# Reshaping a minibinder for a codling moth Jumonji-like protein

The target was a Jumonji-like protein from the codling moth, Cydia pomonella, or possibly one domain of it. Its binding site was a largely helical surface, with aromatic and aliphatic side chains bordered by charged ones.

Target sequence: MSDTIRFAVIYQYISKMFSRWGPVSRELAAIKAHLRTQSVVFARSPLLDGSEVNLPRLYHAVERNGGLSNVIQRKRWGRVADEMKLTKLQHPERKLDPIYMRYLLPYATLSDQERQSIMAEVEKCWTTKYQKMLERARNPFQRQNRMLGTECESESDDEGEDGNTAGALQEAEDCIVQGRTMNLVTFKKVSQNLSTKWKMATQLVRYMRLRTA

Starting binder, 92 residues: NKFIELFEEPLKIFVESFKPMIKRHGKKMLKEALEGIKKSKKEAIEEIKEFDDIEDEEEREEKINQKVHNKALKLMTKLFLAFKKKEEKKKK

Folding the sequences together gives this model.
Amino acid sequence: MSDTIRFAVIYQYISKMFSRWGPVSRELAAIKAHLRTQSVVFARSPLLDGSEVNLPRLYHAVERNGGLSNVIQRKRWGRVADEMKLTKLQHPERKLDPIYMRYLLPYATLSDQERQSIMAEVEKCWTTKYQKMLERARNPFQRQNRMLGTECESESDDEGEDGNTAGALQEAEDCIVQGRTMNLVTFKKVSQNLSTKWKMATQLVRYMRLRTA
Amino acid sequence: NKFIELFEEPLKIFVESFKPMIKRHGKKMLKEALEGIKKSKKEAIEEIKEFDDIEDEEEREEKINQKVHNKALKLMTKLFLAFKKKEEKKKK
Repeated sequence: MSDTIRFAVIYQYISKMFSRWGPVSRELAAIKAHLRTQSVVFARSPLLDGSEVNLPRLYHAVERNGGLSNVIQRKRWGRVADEMKLTKLQHPERKLDPIYMRYLLPYATLSDQERQSIMAEVEKCWTTKYQKMLERARNPFQRQNRMLGTECESESDDEGEDGNTAGALQEAEDCIVQGRTMNLVTFKKVSQNLSTKWKMATQLVRYMRLRTA
Repeated sequence: NKFIELFEEPLKIFVESFKPMIKRHGKKMLKEALEGIKKSKKEAIEEIKEFDDIEDEEEREEKINQKVHNKALKLMTKLFLAFKKKEEKKKK
């Protein structure tokens, strides 16, 4: 029961609180949550040259360059790659376009209000998680008491060493899906999923034509 | 910045978790630790101003978060080592 072990436990909780908050982390969680409604599930962002792609940054880089249509028509993938800090990337149009189409197109077809709503839910879930982490840090032995009961099996301790951005995004996504109010959230997701699939199919055809023109 | 707004509370909880050990060395040490947290927050607020001229909002926010994160962890480590050093001096 050393003070060093107590320090390590509390240090880990507090470090996770500081590592999980940021606009990039929140938006990646929103992208993942929406993609899950489209049957696209991923634990980590796709790799490009051995590094995880910053999907929120890619989304906004495309938007700053006039949206996907303009990037395709005016061949601006090089500019997008520069904004992604991938200035050495060979053939950015062949590498970034498929990543965008698979991981970002469903998110990009949402309205601004829909994206803001998902982001608000992610922030609410993070706030709830933050309060739980504060409570655990206040009483680090509470987990031992719950292990005598059944509560430890229902706790989210499995998120303990996700590391940085990817772990935080998975937790936010899971929080959105779970809970009693999840009946309403689940119903809303199903309705949005059907509408979004139709919108996405329409946009996909349009973008495929732009590439062949 | 939300990280700055949240800076003190986790660190206060950290200090409270070692409160029995700290109080064996006098209430002065606890007071100094809590004042150190407030001082470190003020320093963090000043230090993140170096990022005000970064035009890319995502890059600016990432640098602010890294600075605040590192400052909080560094303070926690410094406080723990100080508490442990005092505790070891009192052990027979």

The binder began with its first and third helices against target residues that included Phe7, Ile14, Phe18, Trp21 and Leu134. Each step made one change to the baseline, the best design up to that point. All structures and effects on binding were computed, and none was measured.

## 1. Position 58

Phenylalanine in place of Glu58, in the binder's third helix, was expected to help. The glutamate had touched target Val24 and formed a salt bridge with Arg57. The ring lay against target Pro23, Val24, Pro56 and His60, suggesting that this patch suited a broad nonpolar face. Binder Glu59 took over the bridge to Arg57, while binder Asp56 switched from that arginine to target Arg64. This design became the baseline.

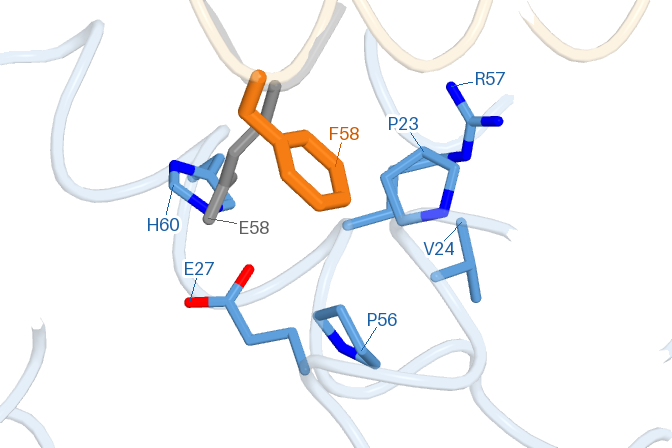
Phenylalanine (orange) in place of Glu58 (gray, overlaid on the new pose), with target residues including Pro23, Val24, Pro56 and His60 in blue. Each close-up shows one of several predicted models, with close polar atoms joined by dashes; the text goes by what most predictions agree on, which may be fewer bonds.

## 2. Position 18

Tryptophan in place of Phe18, in the binder's first helix, was expected to hurt. Phenylalanine had reached target Asp3, Arg6 and Phe7, whereas tryptophan met only Asp3. The larger ring apparently fitted this surface less well, and phenylalanine stayed.

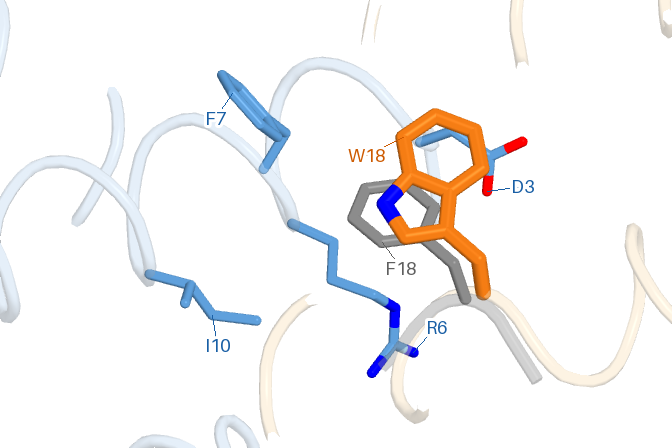
Tryptophan in place of binder Phe18, with target Asp3, Arg6, Phe7 and Ile10.

## 3. Position 13

With tryptophan in place of Ile13, also in the first helix, predicted binding was about the same. Both side chains touched target Leu134 and Arg138, and tryptophan exchanged target Ala137 for Glu135. There seemed to be room for extra bulk but no reward for it, so the baseline stood.

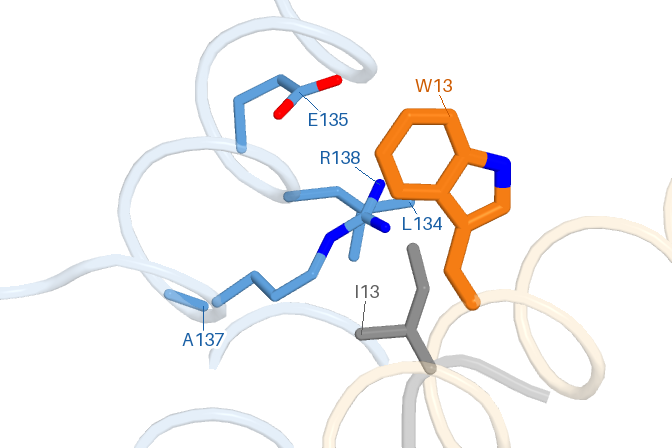
Tryptophan in place of Ile13, with target Leu134, Glu135, Ala137 and Arg138.

## 4. Position 76

Tyrosine in place of Met76, in the third helix, was expected to hurt badly. Methionine had rested against target Tyr11 and Ile14, but the variant could not be placed reliably on the target. A flexible nonpolar chain may have fitted where a rigid, hydroxyl-bearing ring could not. The change was discarded.

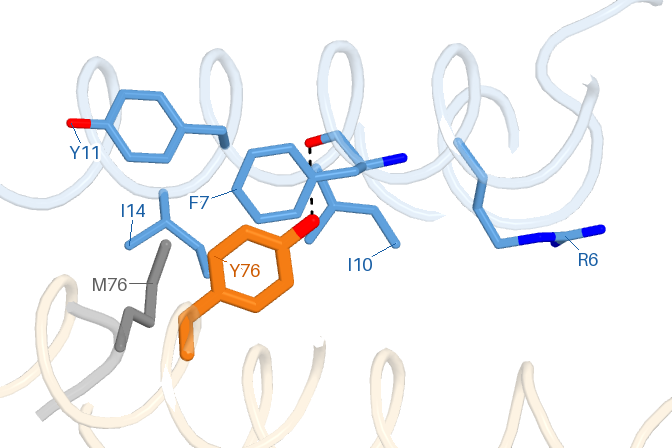
Tyrosine in place of Met76, with target Phe7, Ile10, Tyr11 and Ile14.

## 5. Position 80

Farther along the third helix, histidine in place of Phe80 was expected to hurt. Of phenylalanine's target partners, Asp3, Thr4 and Phe7, histidine retained only Phe7. Binder Phe18 also lost touch with target Arg6 and Phe7. A smaller, more polar ring probably covered this end of the site poorly, and it was not adopted.

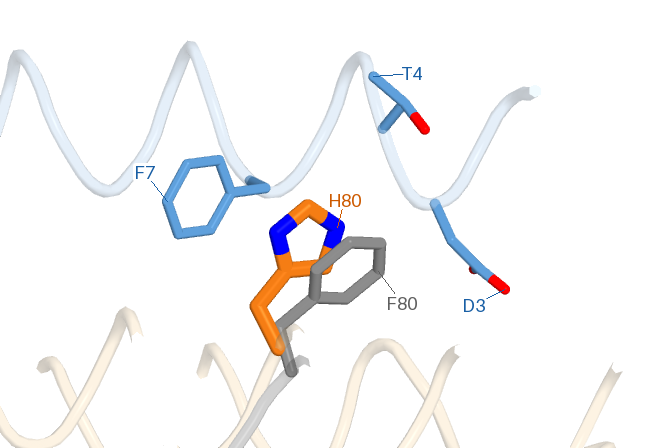
Histidine in place of Phe80, overlaid on the new pose, with target Asp3, Thr4 and Phe7.

## 6. Position 84

Asparagine in place of Lys84, late in the third helix, was expected to make little difference. Lysine had no consistent partner, and asparagine only grazed target Asp3, as befitted a peripheral position. Elsewhere, the bridge from binder Asp56 to target Arg64 disappeared without a net penalty. Lysine was retained.

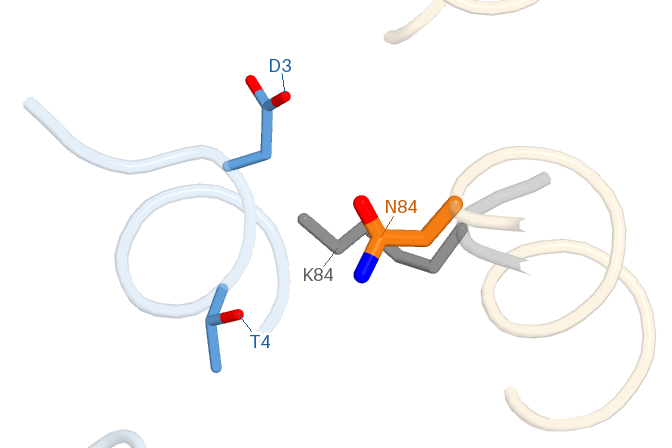
Asparagine in place of Lys84, overlaid on the new pose, with target Asp3 and Thr4.

## 7. Position 56

Glutamate in place of Asp56, in the loop before the third helix, was expected to hurt severely. Aspartate had paired with target Arg64, while the variant yielded no trustworthy bound arrangement. Because the charge was conserved, the short side chain itself may have mattered, perhaps in shaping the loop. The baseline was kept.

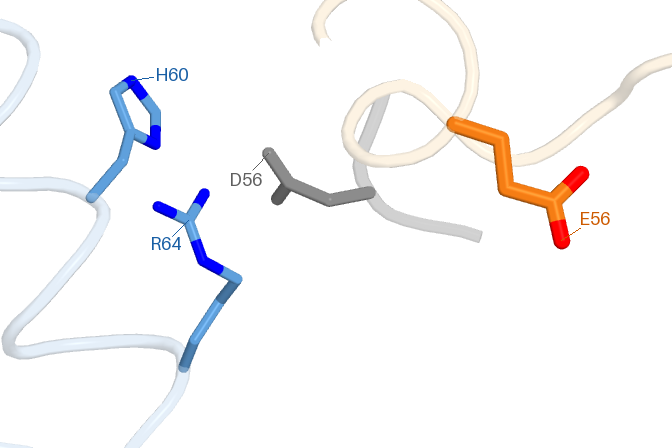
Glutamate in place of Asp56, laid onto the baseline pose, with target His60 and Arg64.

## 8. Position 56

Lysine in place of Asp56 was also expected to hurt greatly, and was dropped. Again the binding geometry was uncertain. A positive charge near target Arg64 could have been repelled, but that would not explain the glutamate result. A need for aspartate's compact shape would account for both.

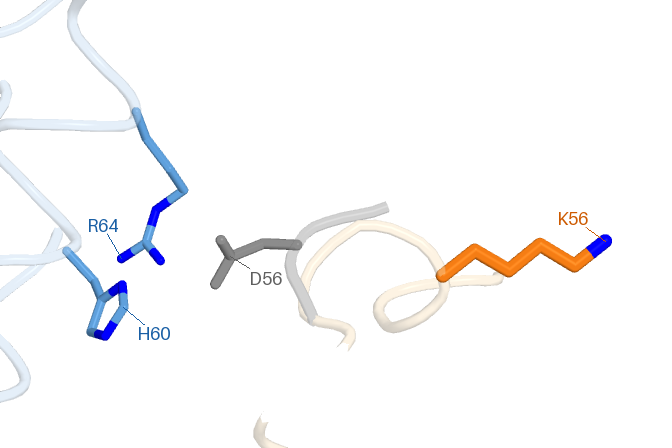
Lysine in place of Asp56, laid onto the baseline pose, with target His60 and Arg64.

## 9. Position 72

Glycine in place of Ala72, midway along the third helix, left expected binding essentially unchanged. Alanine had leaned on target Phe18, which glycine scarcely reached. Binder Leu11 now met that ring, possibly compensating for the missing methyl group. Alanine remained in the baseline.

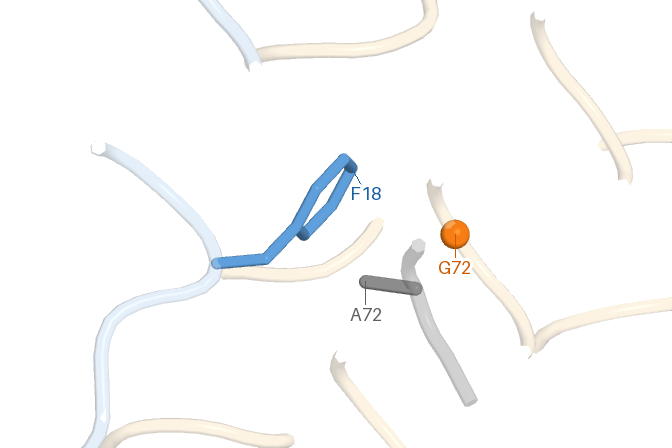
Glycine in place of Ala72, with target Phe18.

## 10. Position 59

Near the start of the third helix, tyrosine in place of Glu59 was expected to hurt. It gave up the salt bridge to target Arg57, although it touched Val24, Asn54 and Arg57 and hydrogen-bonded to Asn54. The binder shifted, separating its Lys2 from target Glu123 and its Phe58 from target Pro23. Such losses may have outweighed the local gains, and the change was set aside.

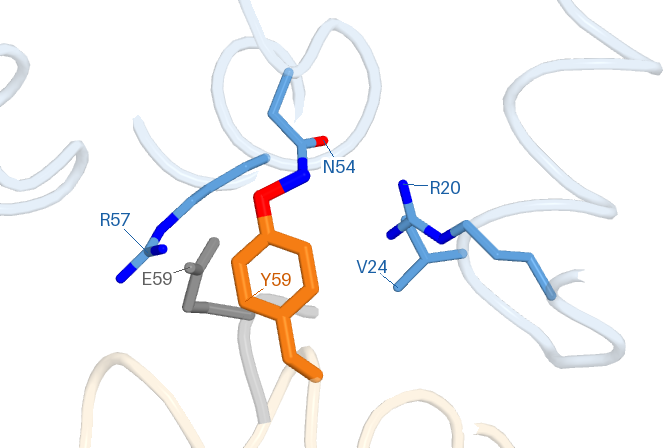
Tyrosine in place of Glu59, overlaid on the new pose, with target Arg20, Val24, Asn54 and Arg57.

## 11. Position 80

Glutamate in place of Phe80 was expected to hurt a great deal. Like histidine, it kept target Phe7 but lost Asp3 and Thr4. Both results pointed to a need for a large nonpolar surface, and a negative charge in the vicinity of target Asp3 may have added to the cost. Phenylalanine again stayed.

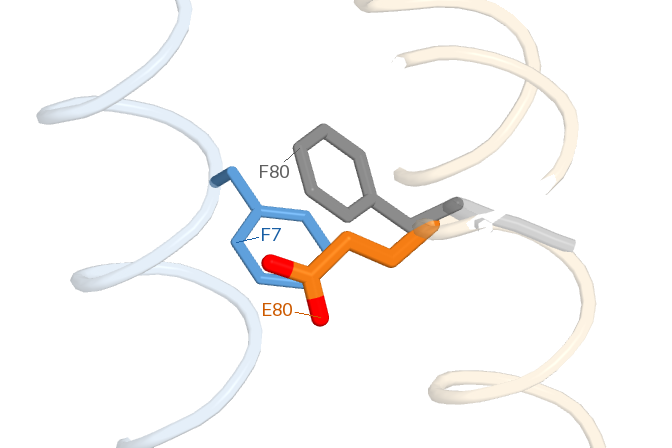
Glutamate in place of Phe80, overlaid on the new pose, with target Phe7.

## 12. Position 14

Histidine in place of Phe14, in the first helix, was expected to hurt markedly. Either ring touched target Phe7 and Ile10, but with histidine the binder moved and its Phe18 parted from target Arg6 and Phe7. The polar ring was probably a poor match for such hydrophobic neighbours, even while touching them. It was not kept.

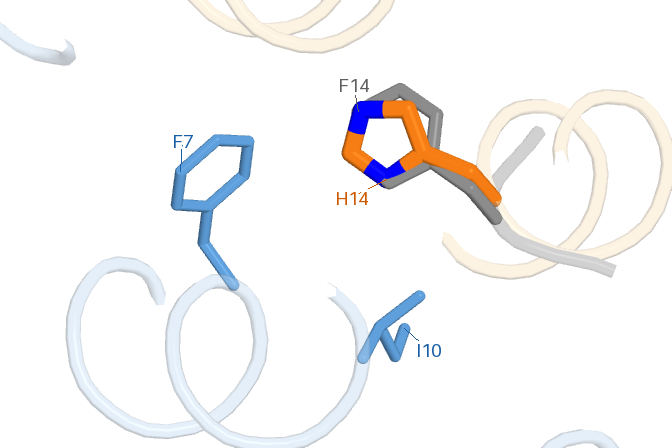
Histidine in place of Phe14, overlaid on the new pose, with target Phe7 and Ile10.

## 13. Position 12

In the same helix, aspartate in place of Lys12 was expected to help. Neither residue made a lasting contact with the target. Binder Leu73 gained target Phe18, while binder Pro10 lost target Leu134 and binder Glu59 lost its bridge to Arg57. These contacts did not readily explain the gain. The change was carried forward alongside Phe58.

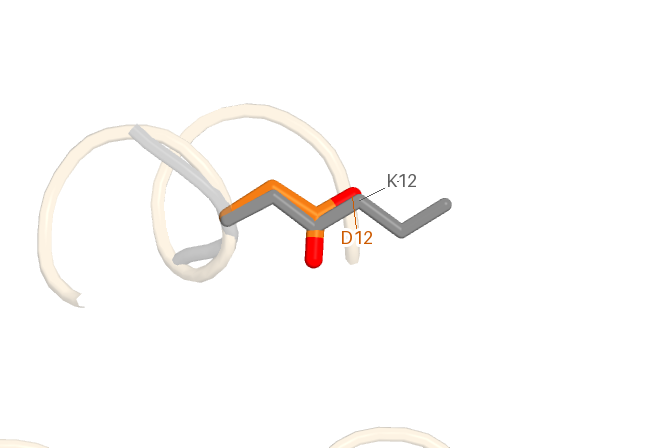
Aspartate in place of Lys12, overlaid on the new pose, with no target residue near enough to draw.

## 14. Position 77

Valine in place of Thr77, in the third helix, was expected neither to help nor to hurt. The similarly shaped valine kept target Met208 and Thr212 and added Tyr11. Contacts lost along the binder's first helix may have offset that addition, and threonine was retained.

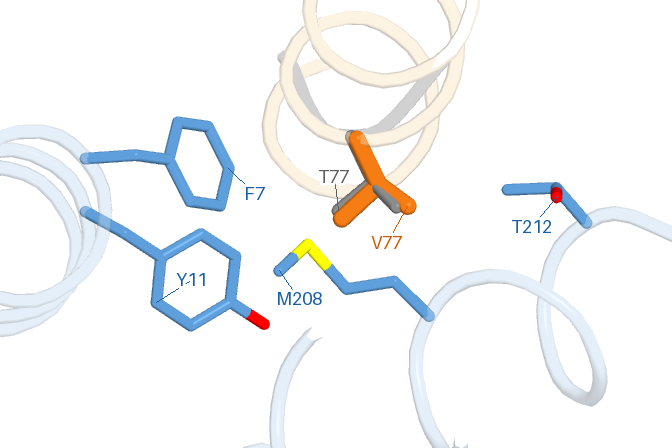
Valine in place of Thr77, with target Phe7, Tyr11, Met208 and Thr212.

## 15. Position 61

Leucine in place of Glu61, early in the third helix, was expected to hurt substantially. Both residues lay against target Pro23, but only glutamate could form the salt bridge with target Arg26. Binder Phe58 also slipped off Pro23. Nonpolar contact seemed unable to replace the charge pair, so the baseline held.

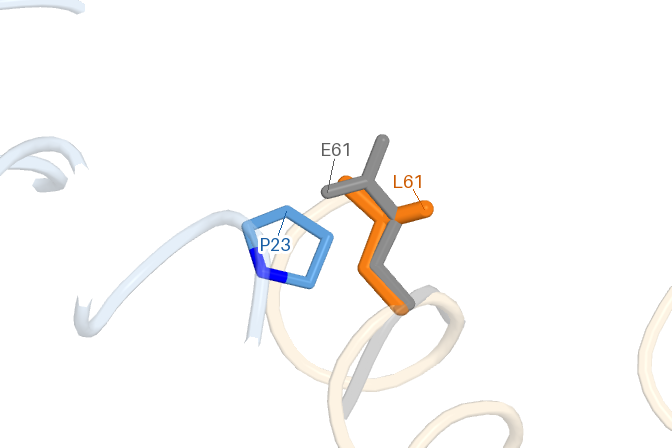
Leucine in place of Glu61, overlaid on the new pose, with target Pro23.

## 16. Position 81

Methionine in place of Leu81, in the third helix, had no appreciable effect on predicted binding. Leucine had touched target Arg209, whereas methionine found no regular partner. That contact appeared dispensable, but the change offered no advantage and was left out.

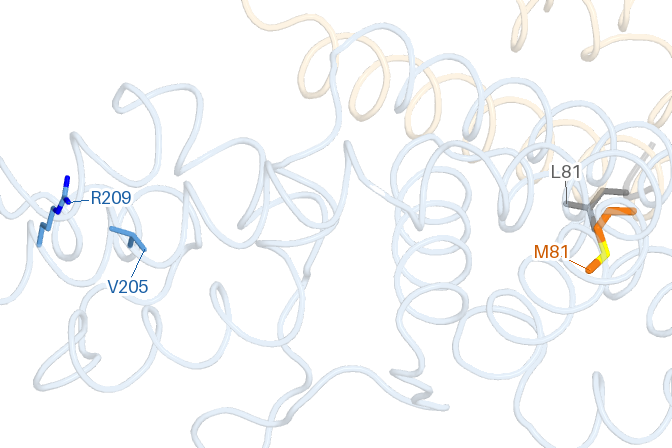
Methionine in place of Leu81, with target Val205 and Arg209.

## 17. Position 65

Histidine in place of Asn65, in the third helix, was expected to help. Asparagine had hydrogen-bonded to the backbone of target Trp21 and touched Pro23. Histidine bonded instead to the backbone of target Phe18 and rested against Gly22 and Pro23, while binder His69 gained hydrogen bonding to target Ser15. Exposed backbone beside a loop plausibly suited a ring that could both bond and lie flat. The change joined the baseline.

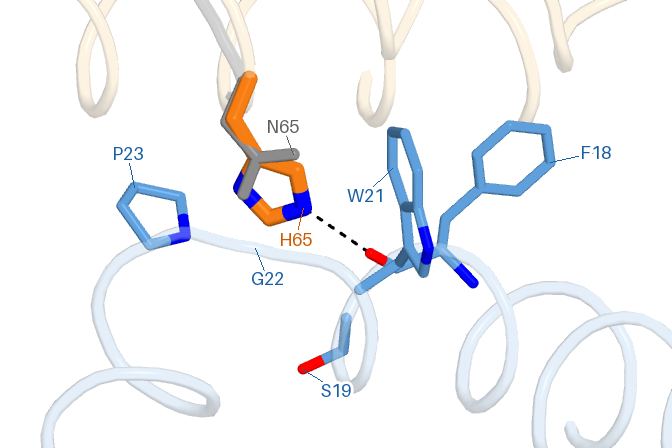
Histidine in place of Asn65, with target Phe18, Trp21, Gly22 and Pro23.

## 18. Position 16

Valine in place of Glu16, in the first helix, was expected to hurt considerably. Glutamate had no stable partner, whereas valine reached target Leu134 and Arg138. However, binder Glu9 and Pro10 lost Leu134, and binder Leu6 lost its backbone hydrogen bond to target Tyr130. The new contacts may have displaced better ones, or the branched valine may have strained the helix. Glutamate stayed.

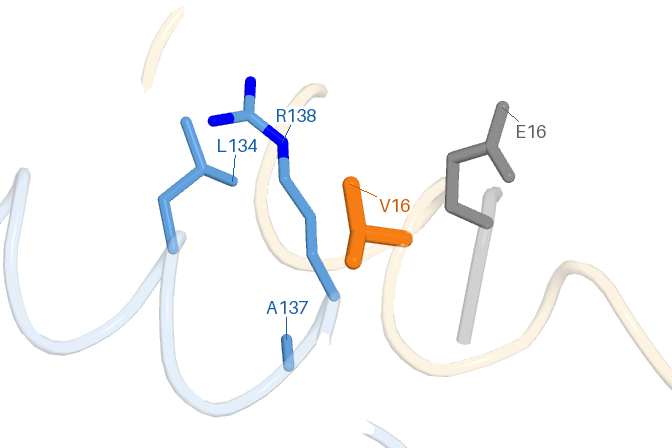
Valine in place of Glu16, overlaid on the new pose, with target Leu134, Ala137 and Arg138.

## What the target favored

The best design came from step 17, combining phenylalanine in place of Glu58, aspartate in place of Lys12 and histidine in place of Asn65. It was predicted to bind far better than the starting binder, with a confidently modelled interface.

Final binder: NKFIELFEEPLDIFVESFKPMIKRHGKKMLKEALEGIKKSKKEAIEEIKEFDDIEDEFEREEKIHQKVHNKALKLMTKLFLAFKKKEEKKKK

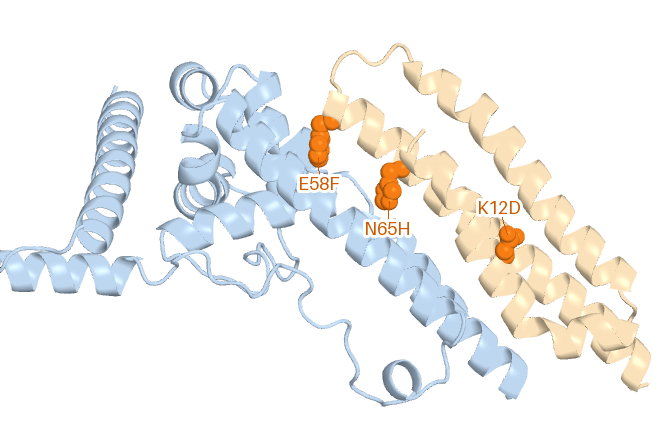
The whole final complex, with the target pale blue, the binder pale orange and the changed side chains as orange spheres.

The predictions favored a hydrophobic cluster over the target's Phe7, Ile10, Tyr11 and Ile14, supplied by binder Phe14, Phe18, Met76 and Phe80. Bulkier or more polar replacements there were all expected to hurt. They also favored an aromatic ring at binder position 58, against target Pro23, Val24, Pro56 and His60, and a hydrogen-bonding ring at 65, beside the target backbone.

Among the binder's charged residues, the models preferred glutamate at 61, facing target Arg26, and specifically aspartate at 56, near target Arg64. Aspartate was preferred to lysine at 12 for no evident structural reason, while the changes tried at 13, 72, 77, 81 and 84 mattered little. The predictions argued against lengthening the loop aspartate's side chain, removing the charge at 61, or adding contacts that unsettled existing ones, as tyrosine at 59 and valine at 16 appeared to do.